Tuning an antibody Fv against a charged sheet on FabZ

A sheet surface where acidic and basic side chains lie among hydrophobic ones poses an awkward chemical problem: a binder must cover the nonpolar patches while compensating each charge it takes out of water. The target here, the 3-hydroxyacyl-ACP dehydratase FabZ from Clostridia, presented such a surface. The structures and binding effects below all came from a predictive model, so they are plausible estimates rather than measurements.

Target sequence: MLYDREAIKQVLPHREPFLLIDTIEAIQDKTIIGTKQVTGDEFWVPGHFPQEPVMPGVLICETIAQIGAFYVLSRPEYKGKIAYFGRMDKVRFKNKVVPGDLLRLEVTIGKMRGPVGFGEGKAYVGDKLCCSLEMTFAIGDADAGAKE

Starting Fv: VH: EVQLQQSGPELVQPGASVKISCKTSGYSFFIFNIHWVKQSHGKSLEWIGGIDPARDETSYKQSFKDKATLTVDKSSSTAYMELNSLTSEDSAVYYCATSRLVYWGQGTLVTVSA VL: DILLTQSPAILSVSPGERVSFSCRASQSVGEELHWFQQRINGSPRLLIEYADILESGIPSRFSGSGSGTDFTLTINSVESEDIADYYCQQSYSDTITFGSGTKLEIK

Computed backbone of the complex, before any changes:
Amino acid sequence: MLYDREAIKQVLPHREPFLLIDTIEAIQDKTIIGTKQVTGDEFWVPGHFPQEPVMPGVLICETIAQIGAFYVLSRPEYKGKIAYFGRMDKVRFKNKVVPGDLLRLEVTIGKMRGPVGFGEGKAYVGDKLCCSLEMTFAIGDADAGAKE
Amino acid sequence: EVQLQQSGPELVQPGASVKISCKTSGYSFFIFNIHWVKQSHGKSLEWIGGIDPARDETSYKQSFKDKATLTVDKSSSTAYMELNSLTSEDSAVYYCATSRLVYWGQGTLVTVSA
Amino acid sequence: DILLTQSPAILSVSPGERVSFSCRASQSVGEELHWFQQRINGSPRLLIEYADILESGIPSRFSGSGSGTDFTLTINSVESEDIADYYCQQSYSDTITFGSGTKLEIK
Repeated sequence: MLYDREAIKQVLPHREPFLLIDTIEAIQDKTIIGTKQVTGDEFWVPGHFPQEPVMPGVLICETIAQIGAFYVLSRPEYKGKIAYFGRMDKVRFKNKVVPGDLLRLEVTIGKMRGPVGFGEGKAYVGDKLCCSLEMTFAIGDADAGAKE
Repeated sequence: EVQLQQSGPELVQPGASVKISCKTSGYSFFIFNIHWVKQSHGKSLEWIGGIDPARDETSYKQSFKDKATLTVDKSSSTAYMELNSLTSEDSAVYYCATSRLVYWGQGTLVTVSA
Repeated sequence: DILLTQSPAILSVSPGERVSFSCRASQSVGEELHWFQQRINGSPRLLIEYADILESGIPSRFSGSGSGTDFTLTINSVESEDIADYYCQQSYSDTITFGSGTKLEIK
């Protein structure tokens, strides 16, 4: 484990209940690996779905994105910045994620063109692929409109 | 960096046992399952079994249930495979690999001499 | 156990050619079919997971297709570093199995 939740908060602006990632485990070349322990206490569990709790696909995507954002925003030149989604492409869901699962997020950041970047993200439980996607993101100031 | 480092080559006599180690580093030990794979010279890959270190759960290919024993030592982030009652048919390279068989050890050559 | 049959056993091609590797499963594995490369004296290397998802860091000349029982790995323009053995692997059942392999040679 490289970073816990407290260390992650020093890089990411996300906070409870929307800080979804728990750990950063490894950073190797342009790939970052992190985890989320999915619990019975997640905010979505009562409603999605009461008879069969399953992690919403869009929240799996957000969890992947937070891992990618950590990789990018941990760089000194981006301190204090925010990463904004531009788009997500080729989003596929293969296996369900349920309370009790340890979700492993693996994100590879590709080319950067100025403040715009590209990445690939995948979420796993053990050997099972749960989600794969491609993403485009932009880096900007937290209050960009306010300082024009 | 995610790394799996296996113990060195073994030359053993028929009927003996051998215990191969797979030391992991660069990640928290519990986030990946560890699989073991056999490859005899000039032959395909054969899955032996896997272990989930978070749950201490093992699975084995039926043909290896009486041959192989998979264990972990969480304190040293090391997985082990013990092969018992060795015969010449057990001579092979043995690999450990993480979940999805993505990160692999370098292989351990086991030679069972007559 | 699910038997994976790879054909042909040997492919011999010139650099720049397109090649395809076949893997047939004895029963449906859905999309849970994965492809590996193994160079001489090397450990296996994951190329493709879930039939058509390229592993990070793998060149785009590699692609995969298929579902159920019939699967194909394709190299659209073979390079000399692609000389290796290629294996399919299924994860549909609790017992993981590999195919017999296809050796890629350069003429």

Numbering is sequential along each chain, with binder residues marked heavy or light. Each variant was made from the template, meaning the best design up to that point.

Variant 1. Heavy Y27G and S99G removed a CDR-H1 ring that grazed target E25 and a CDR-H3 side chain at the fringe of target R104, G126 and D127. Predicted affinity decreased, and the template was kept. Heavy G99 had no lasting partner, and heavy F30 left target L102. Glycine may have loosened the loops, raising the cost of ordering them.

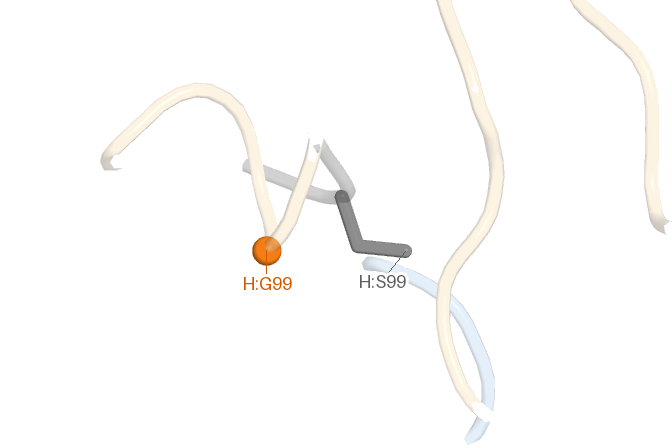
Heavy S99G is shown with the old binder overlaid on the new pose, old side chain gray and new residue orange; target residues, blue in close-ups, are too distant to appear. Dashes in these pictures mark polar contacts in a single prediction; the text counts only contacts that most of the models share.

Variant 2. Heavy G26Y and Y27H changed neighbours that both brushed target E25, the glycine also skimming target A26. The pair was predicted to be harmless but no help, and was not carried forward. The new tyrosine only just reached target Q28, and the histidine target M1, suggesting that both remained too peripheral to matter much.

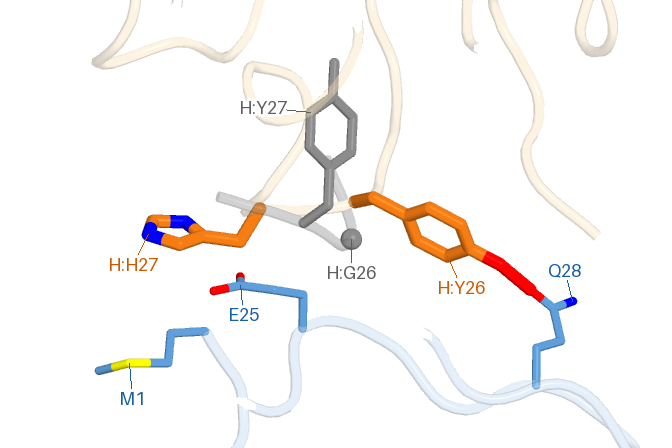
Heavy G26Y and Y27H are shown with target M1, E25 and Q28.

Variant 3. Heavy F32A removed a ring lying against target R104, while light S56R replaced a serine hydrogen-bonded to target T108. Predicted binding was weaker, so both were dropped. The arginine kept that bond and added packing on target T108, but the alanine made no stable contact. Uncovering the flat guanidinium group of target R104 was the likelier cost, although the substitutions were not separated.

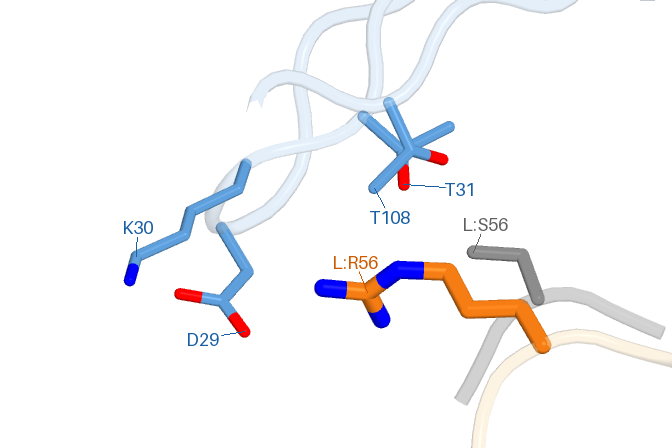
Light S56R is shown with target D29, K30, T31 and T108.

Variant 4. Heavy F30Y added a hydroxyl to a ring resting on target L102, and light E55Y replaced a salt-bridge partner of target K122. Together they were predicted to destabilize the complex, and the template stood. Heavy Y30 still met target L102, whereas light Y55 disengaged and light E49 also lost its bridge to target K122. Leaving that lysine without countercharges probably explained the decline.

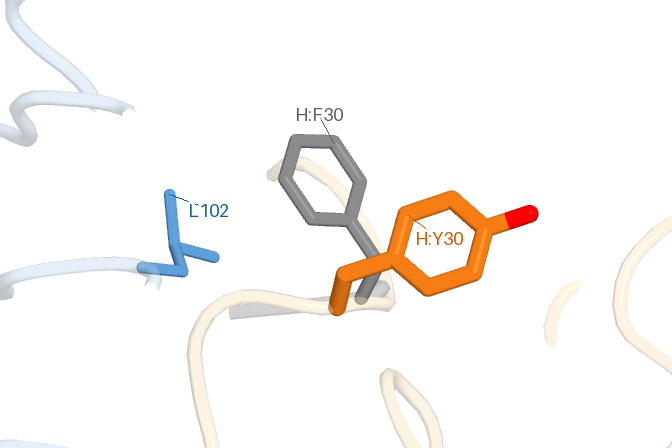
Heavy F30Y is shown beside target L102.

Variant 5. Light E49R reversed the charge of a framework glutamate that paired with target K122 and hydrogen-bonded to target Y124. Light Y50L replaced a tyrosine that lay against target L129 and bonded to its backbone. The combination was predicted to be very harmful and was discarded. No reliable binding arrangement emerged, so new contacts could not be read. Plausibly, arginine repelled the lysine, while leucine lacked a hydroxyl for the backbone bond.

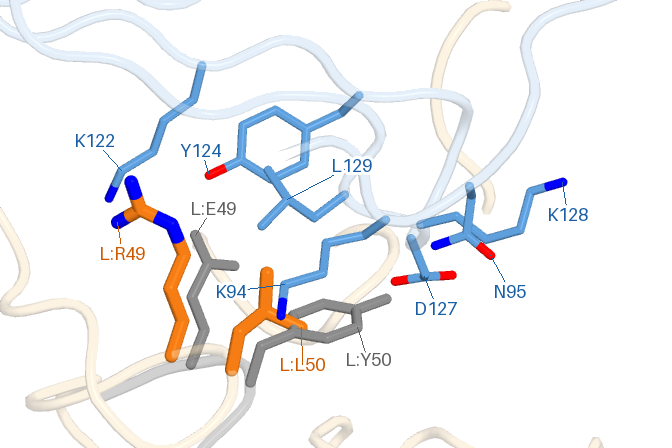
Light E49R and Y50L are overlaid on the template's pose, with target residues including K94, K122, Y124 and L129.

Variant 6. Heavy G26P, S28T and R100I came together. The glycine had skimmed target E25 and A26, and the serine had hydrogen-bonded to target M1 and E25. The arginine, although near the like charge of target R104, had formed a salt bridge with target E106 and hydrogen bonds with target Y124 and D127. Predicted affinity fell steeply, leaving the template unchanged. The Fv could not be placed with confidence. Losing the arginine's polar network may have contributed, as may proline's restriction of the backbone.

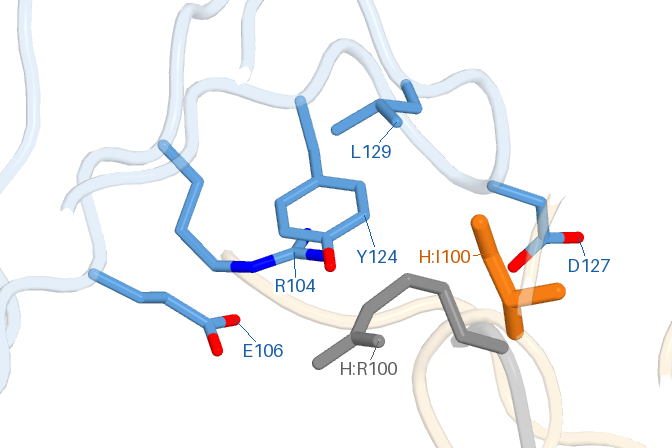
Heavy R100I is shown with target R104, E106, Y124, D127 and L129.

Variant 7. Heavy G26N altered the same peripheral glycine, and light E49D shortened the acid serving target K122 and Y124. Predicted binding was far weaker, and neither was retained. There was no trustworthy pose to inspect. Aspartate keeps the charge but is a methylene shorter, so reach may have mattered; an effect of replacing the glycine could not be excluded.

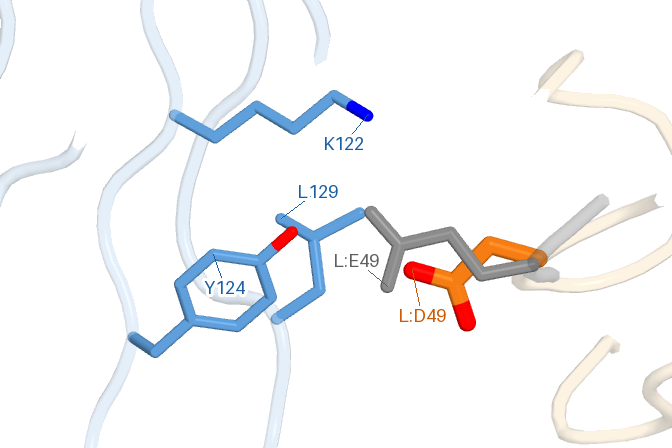
Light E49D is shown with target K122, Y124 and L129.

Variant 8. Heavy R55K exchanged a CDR-H2 base that grazed target G100, and light L54Y enlarged a CDR-L2 residue with a backbone hydrogen bond to target K122. Predicted affinity increased, and this variant became the template. Heavy K55 had no persistent contact, light Y54 kept the backbone bond, and neighbouring light I53 now packed against target S132. A subtle reseating of CDR-L2 may have helped, since neither new side chain gained a partner.

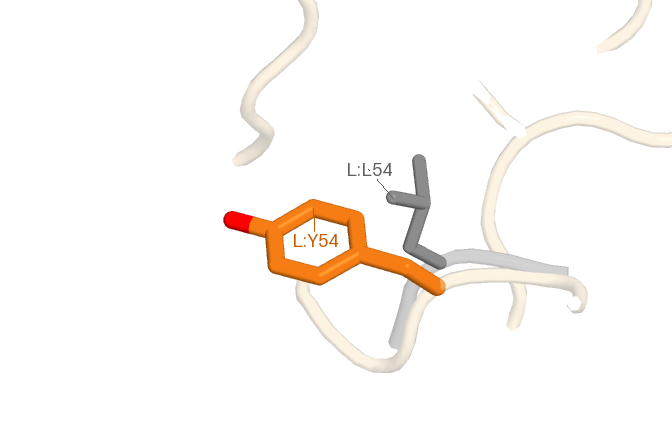
Light L54Y is shown with no target residue near enough to draw.

Variant 9. Heavy S99K and light Y50K put lysines in place of a serine now resting against target D127 and the tyrosine contacting target K94 and L129. They were predicted to destabilize the complex severely and were set aside. The modelled pose was too uncertain to interpret. Light K50 gave up both ring and hydroxyl and may have repelled target K94, while heavy K99 may have been too long for its space.

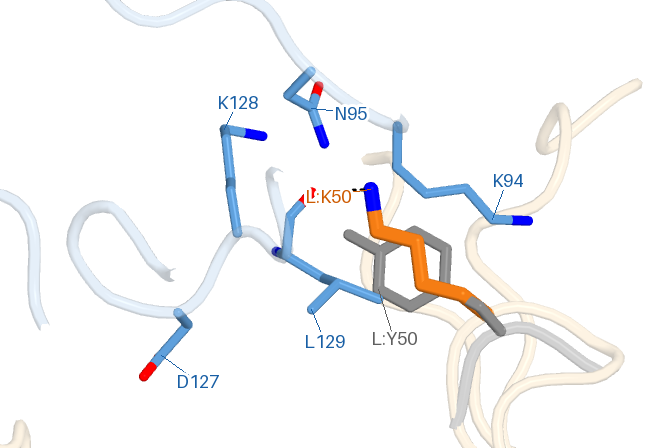
Light Y50K is shown with target K94, N95, D127, K128 and L129.

Variant 10. Heavy I31D replaced an isoleucine that leaned on target E25 and made a backbone hydrogen bond to target R104; heavy F32I replaced the ring covering that arginine. The pair was predicted to be harmful, so the template stayed. Heavy D31 touched target L102, but heavy I32, like alanine earlier, found no regular partner. An aliphatic group apparently could not stand in for the ring, and an acid near target E25 may have added repulsion.

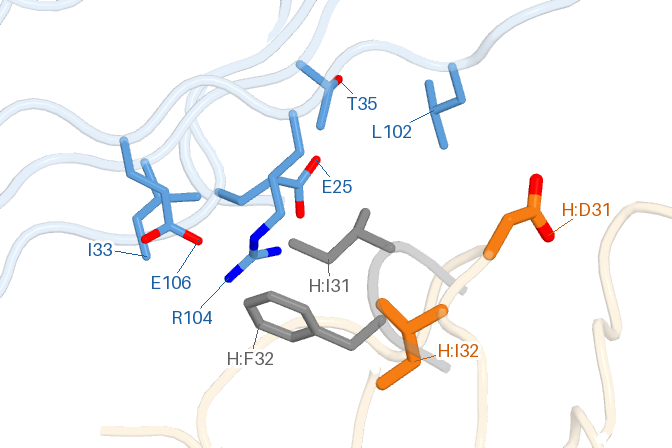
Heavy I31D and F32I are shown with target E25, I33, T35, L102, R104 and E106.

Variant 11. Heavy E57R reversed a charge that had no consistent target contact, and light I53L reshaped a side chain lying against target R92 and S132. Predicted binding was stronger, and both entered the template. Light L53 sat against target K122 and S132, heavy I31 gained target L102, and light S56 traded its hydrogen bonds to target T108 and E120 for bonding to target T31. Leucine may have fitted better, although heavy R57, still out of contact, could have acted indirectly.

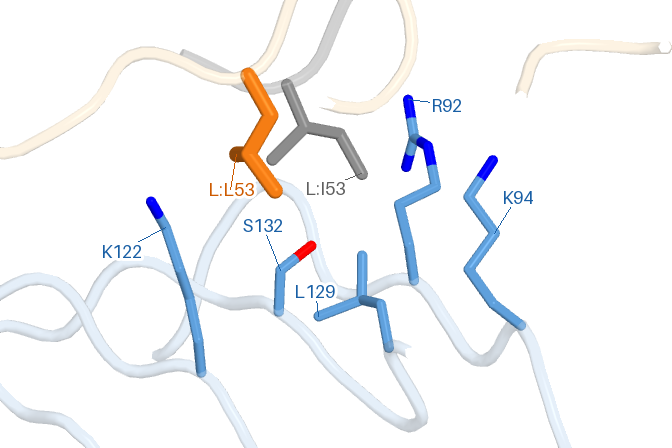
Light I53L is shown with target R92, K94, K122, L129 and S132.

Variant 12. Heavy Y103Q removed a ring from target I33, and light Y54L restored leucine at the position backbone-bonded to target K122. Predicted affinity decreased, so both tyrosines stayed. Heavy Q103 disengaged, light L54 only brushed target K122, and heavy I31 lost target T35 and L102. Leucine had supported the backbone bond in the starting design, so the lost ring or a wider shift in seating may have been responsible.

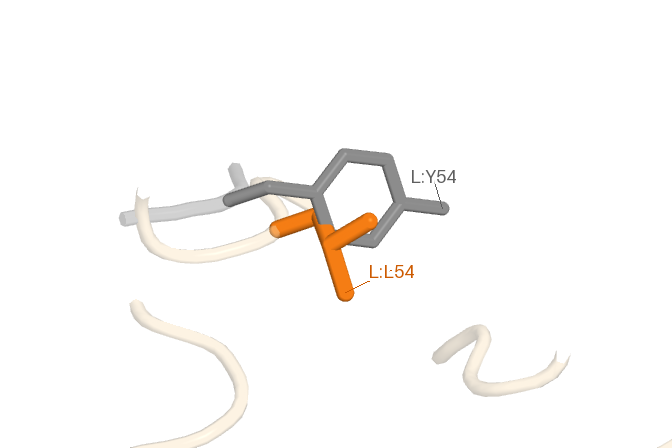
Light Y54L is shown without target residues, none being close enough.

Variant 13. Heavy F30N replaced the ring on target L102, while heavy P53I and light G30D changed residues with no regular target partner. The set was predicted to be helpful and became the template. Heavy N30 scarcely reached target L102, and the other new residues remained out of contact. However, heavy I31 packed against target R104, and the inherited heavy K55 formed a salt bridge with target D101. The benefit seemed indirect, perhaps arising from repositioned heavy-chain loops.

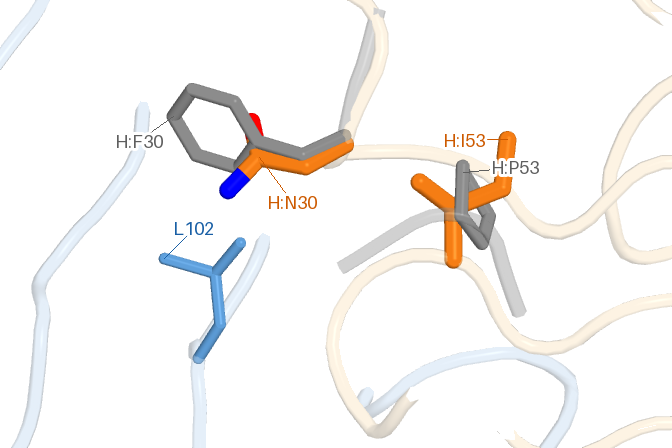
Heavy F30N and P53I are shown with target L102.

Variant 14. Heavy F32I and light Y50S removed the rings on target R104 and L129, respectively. Predicted binding was much weaker, and the template was retained. Heavy I32 again lost contact, and the backbone bond between heavy I31 and target R104 disappeared. Light S50 engaged target K94 instead of L129. Its new contacts apparently could not make up for the loss of broad aromatic surfaces on both chains.

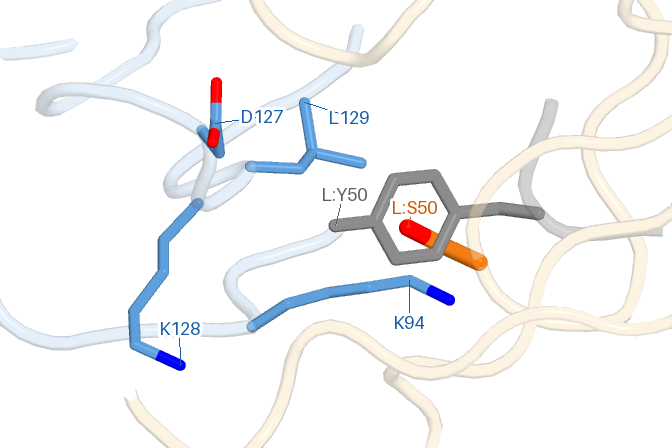
Light Y50S is shown with target K94, D127, K128 and L129.

Variant 15. Heavy H35Y, R100Y and Y103S changed the histidine bonded to target D127, the arginine linking target E106, Y124 and D127, and the ring on target I33. A large decrease in predicted affinity ruled them out. Heavy Y35 preserved the histidine's contacts, but heavy Y100 and S103 both lost hold of the target. Losing these CDR-H3 contacts probably outweighed gains elsewhere, including a salt bridge from light E32 to target K128.

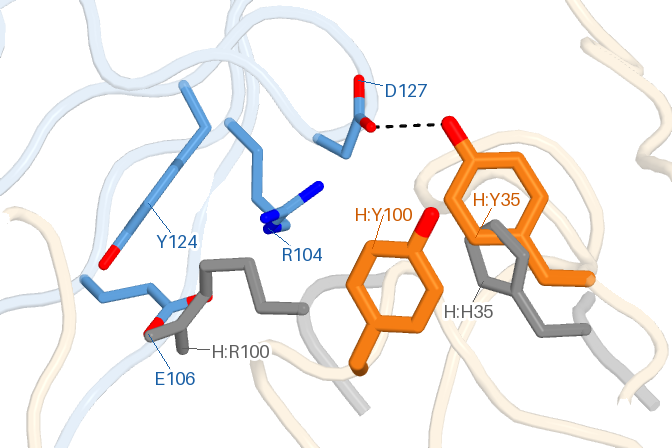
Heavy R100Y and H35Y are shown with target R104, E106, Y124 and D127.

Variant 16. Heavy R100I and light E49M neutralized the partners of target E106 and K122, while light S56K lengthened a serine grazing target T31 and T108. They were predicted to destabilize the complex and were not adopted. Heavy I100 still lay against target Y124 and kept the backbone bond to target D127; light M49 met target K122, and light K56 met target T31. The salt bridges to target E106 and K122 vanished, including that from light E55, as did the hydrogen bonds to target Y124. Packing alone seemed a poor replacement for charge pairing.

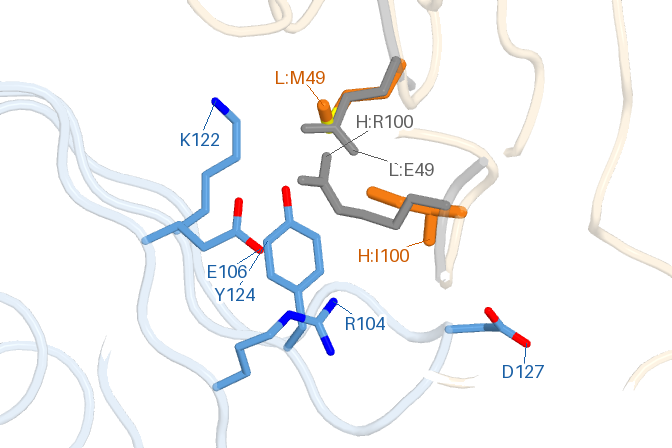
Heavy R100I and light E49M are shown with target R104, E106, K122, Y124 and D127.

The best design overall was variant 13, carrying heavy F30N, P53I, R55K and E57R with light G30D, I53L and L54Y. Its predicted binding was far stronger than that of the starting Fv, and its interface was modelled with confidence.

Final Fv: VH: EVQLQQSGPELVQPGASVKISCKTSGYSFNIFNIHWVKQSHGKSLEWIGGIDIAKDRTSYKQSFKDKATLTVDKSSSTAYMELNSLTSEDSAVYYCATSRLVYWGQGTLVTVSA VL: DILLTQSPAILSVSPGERVSFSCRASQSVDEELHWFQQRINGSPRLLIEYADLYESGIPSRFSGSGSGTDFTLTINSVESEDIADYYCQQSYSDTITFGSGTKLEIK

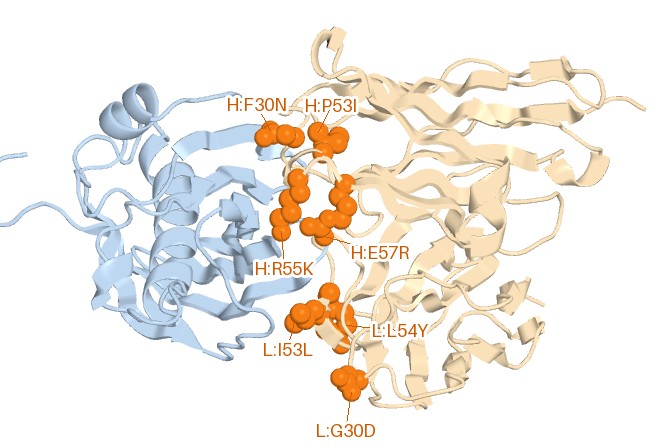
The final complex is shown with the target pale blue, the binder pale orange and side chains that differ from the start as orange spheres.

For this target, the predictions favored matched charges with sufficient reach: arginine at heavy 100 for target E106, and glutamates at light 49 and 55 for target K122, with heavy R100 and light E49 also bonding to target Y124. Around these, heavy K55 paired with target D101, light E31 with target K94 and light D52 with target R92, while polar heavy N33 and H35 held target D127.

They also favored aromatic rings at heavy 32 over target R104, light 50 on target L129 and heavy 103 on target I33, supported by aliphatic side chains at heavy 31 and light 53. Because substitutions always came in groups, these individual preferences remained inferences. Predicted gains came from adjusting the margins while preserving this core. The changes to avoid were those that stripped these rings or that shortened, neutralized or reversed the central charges.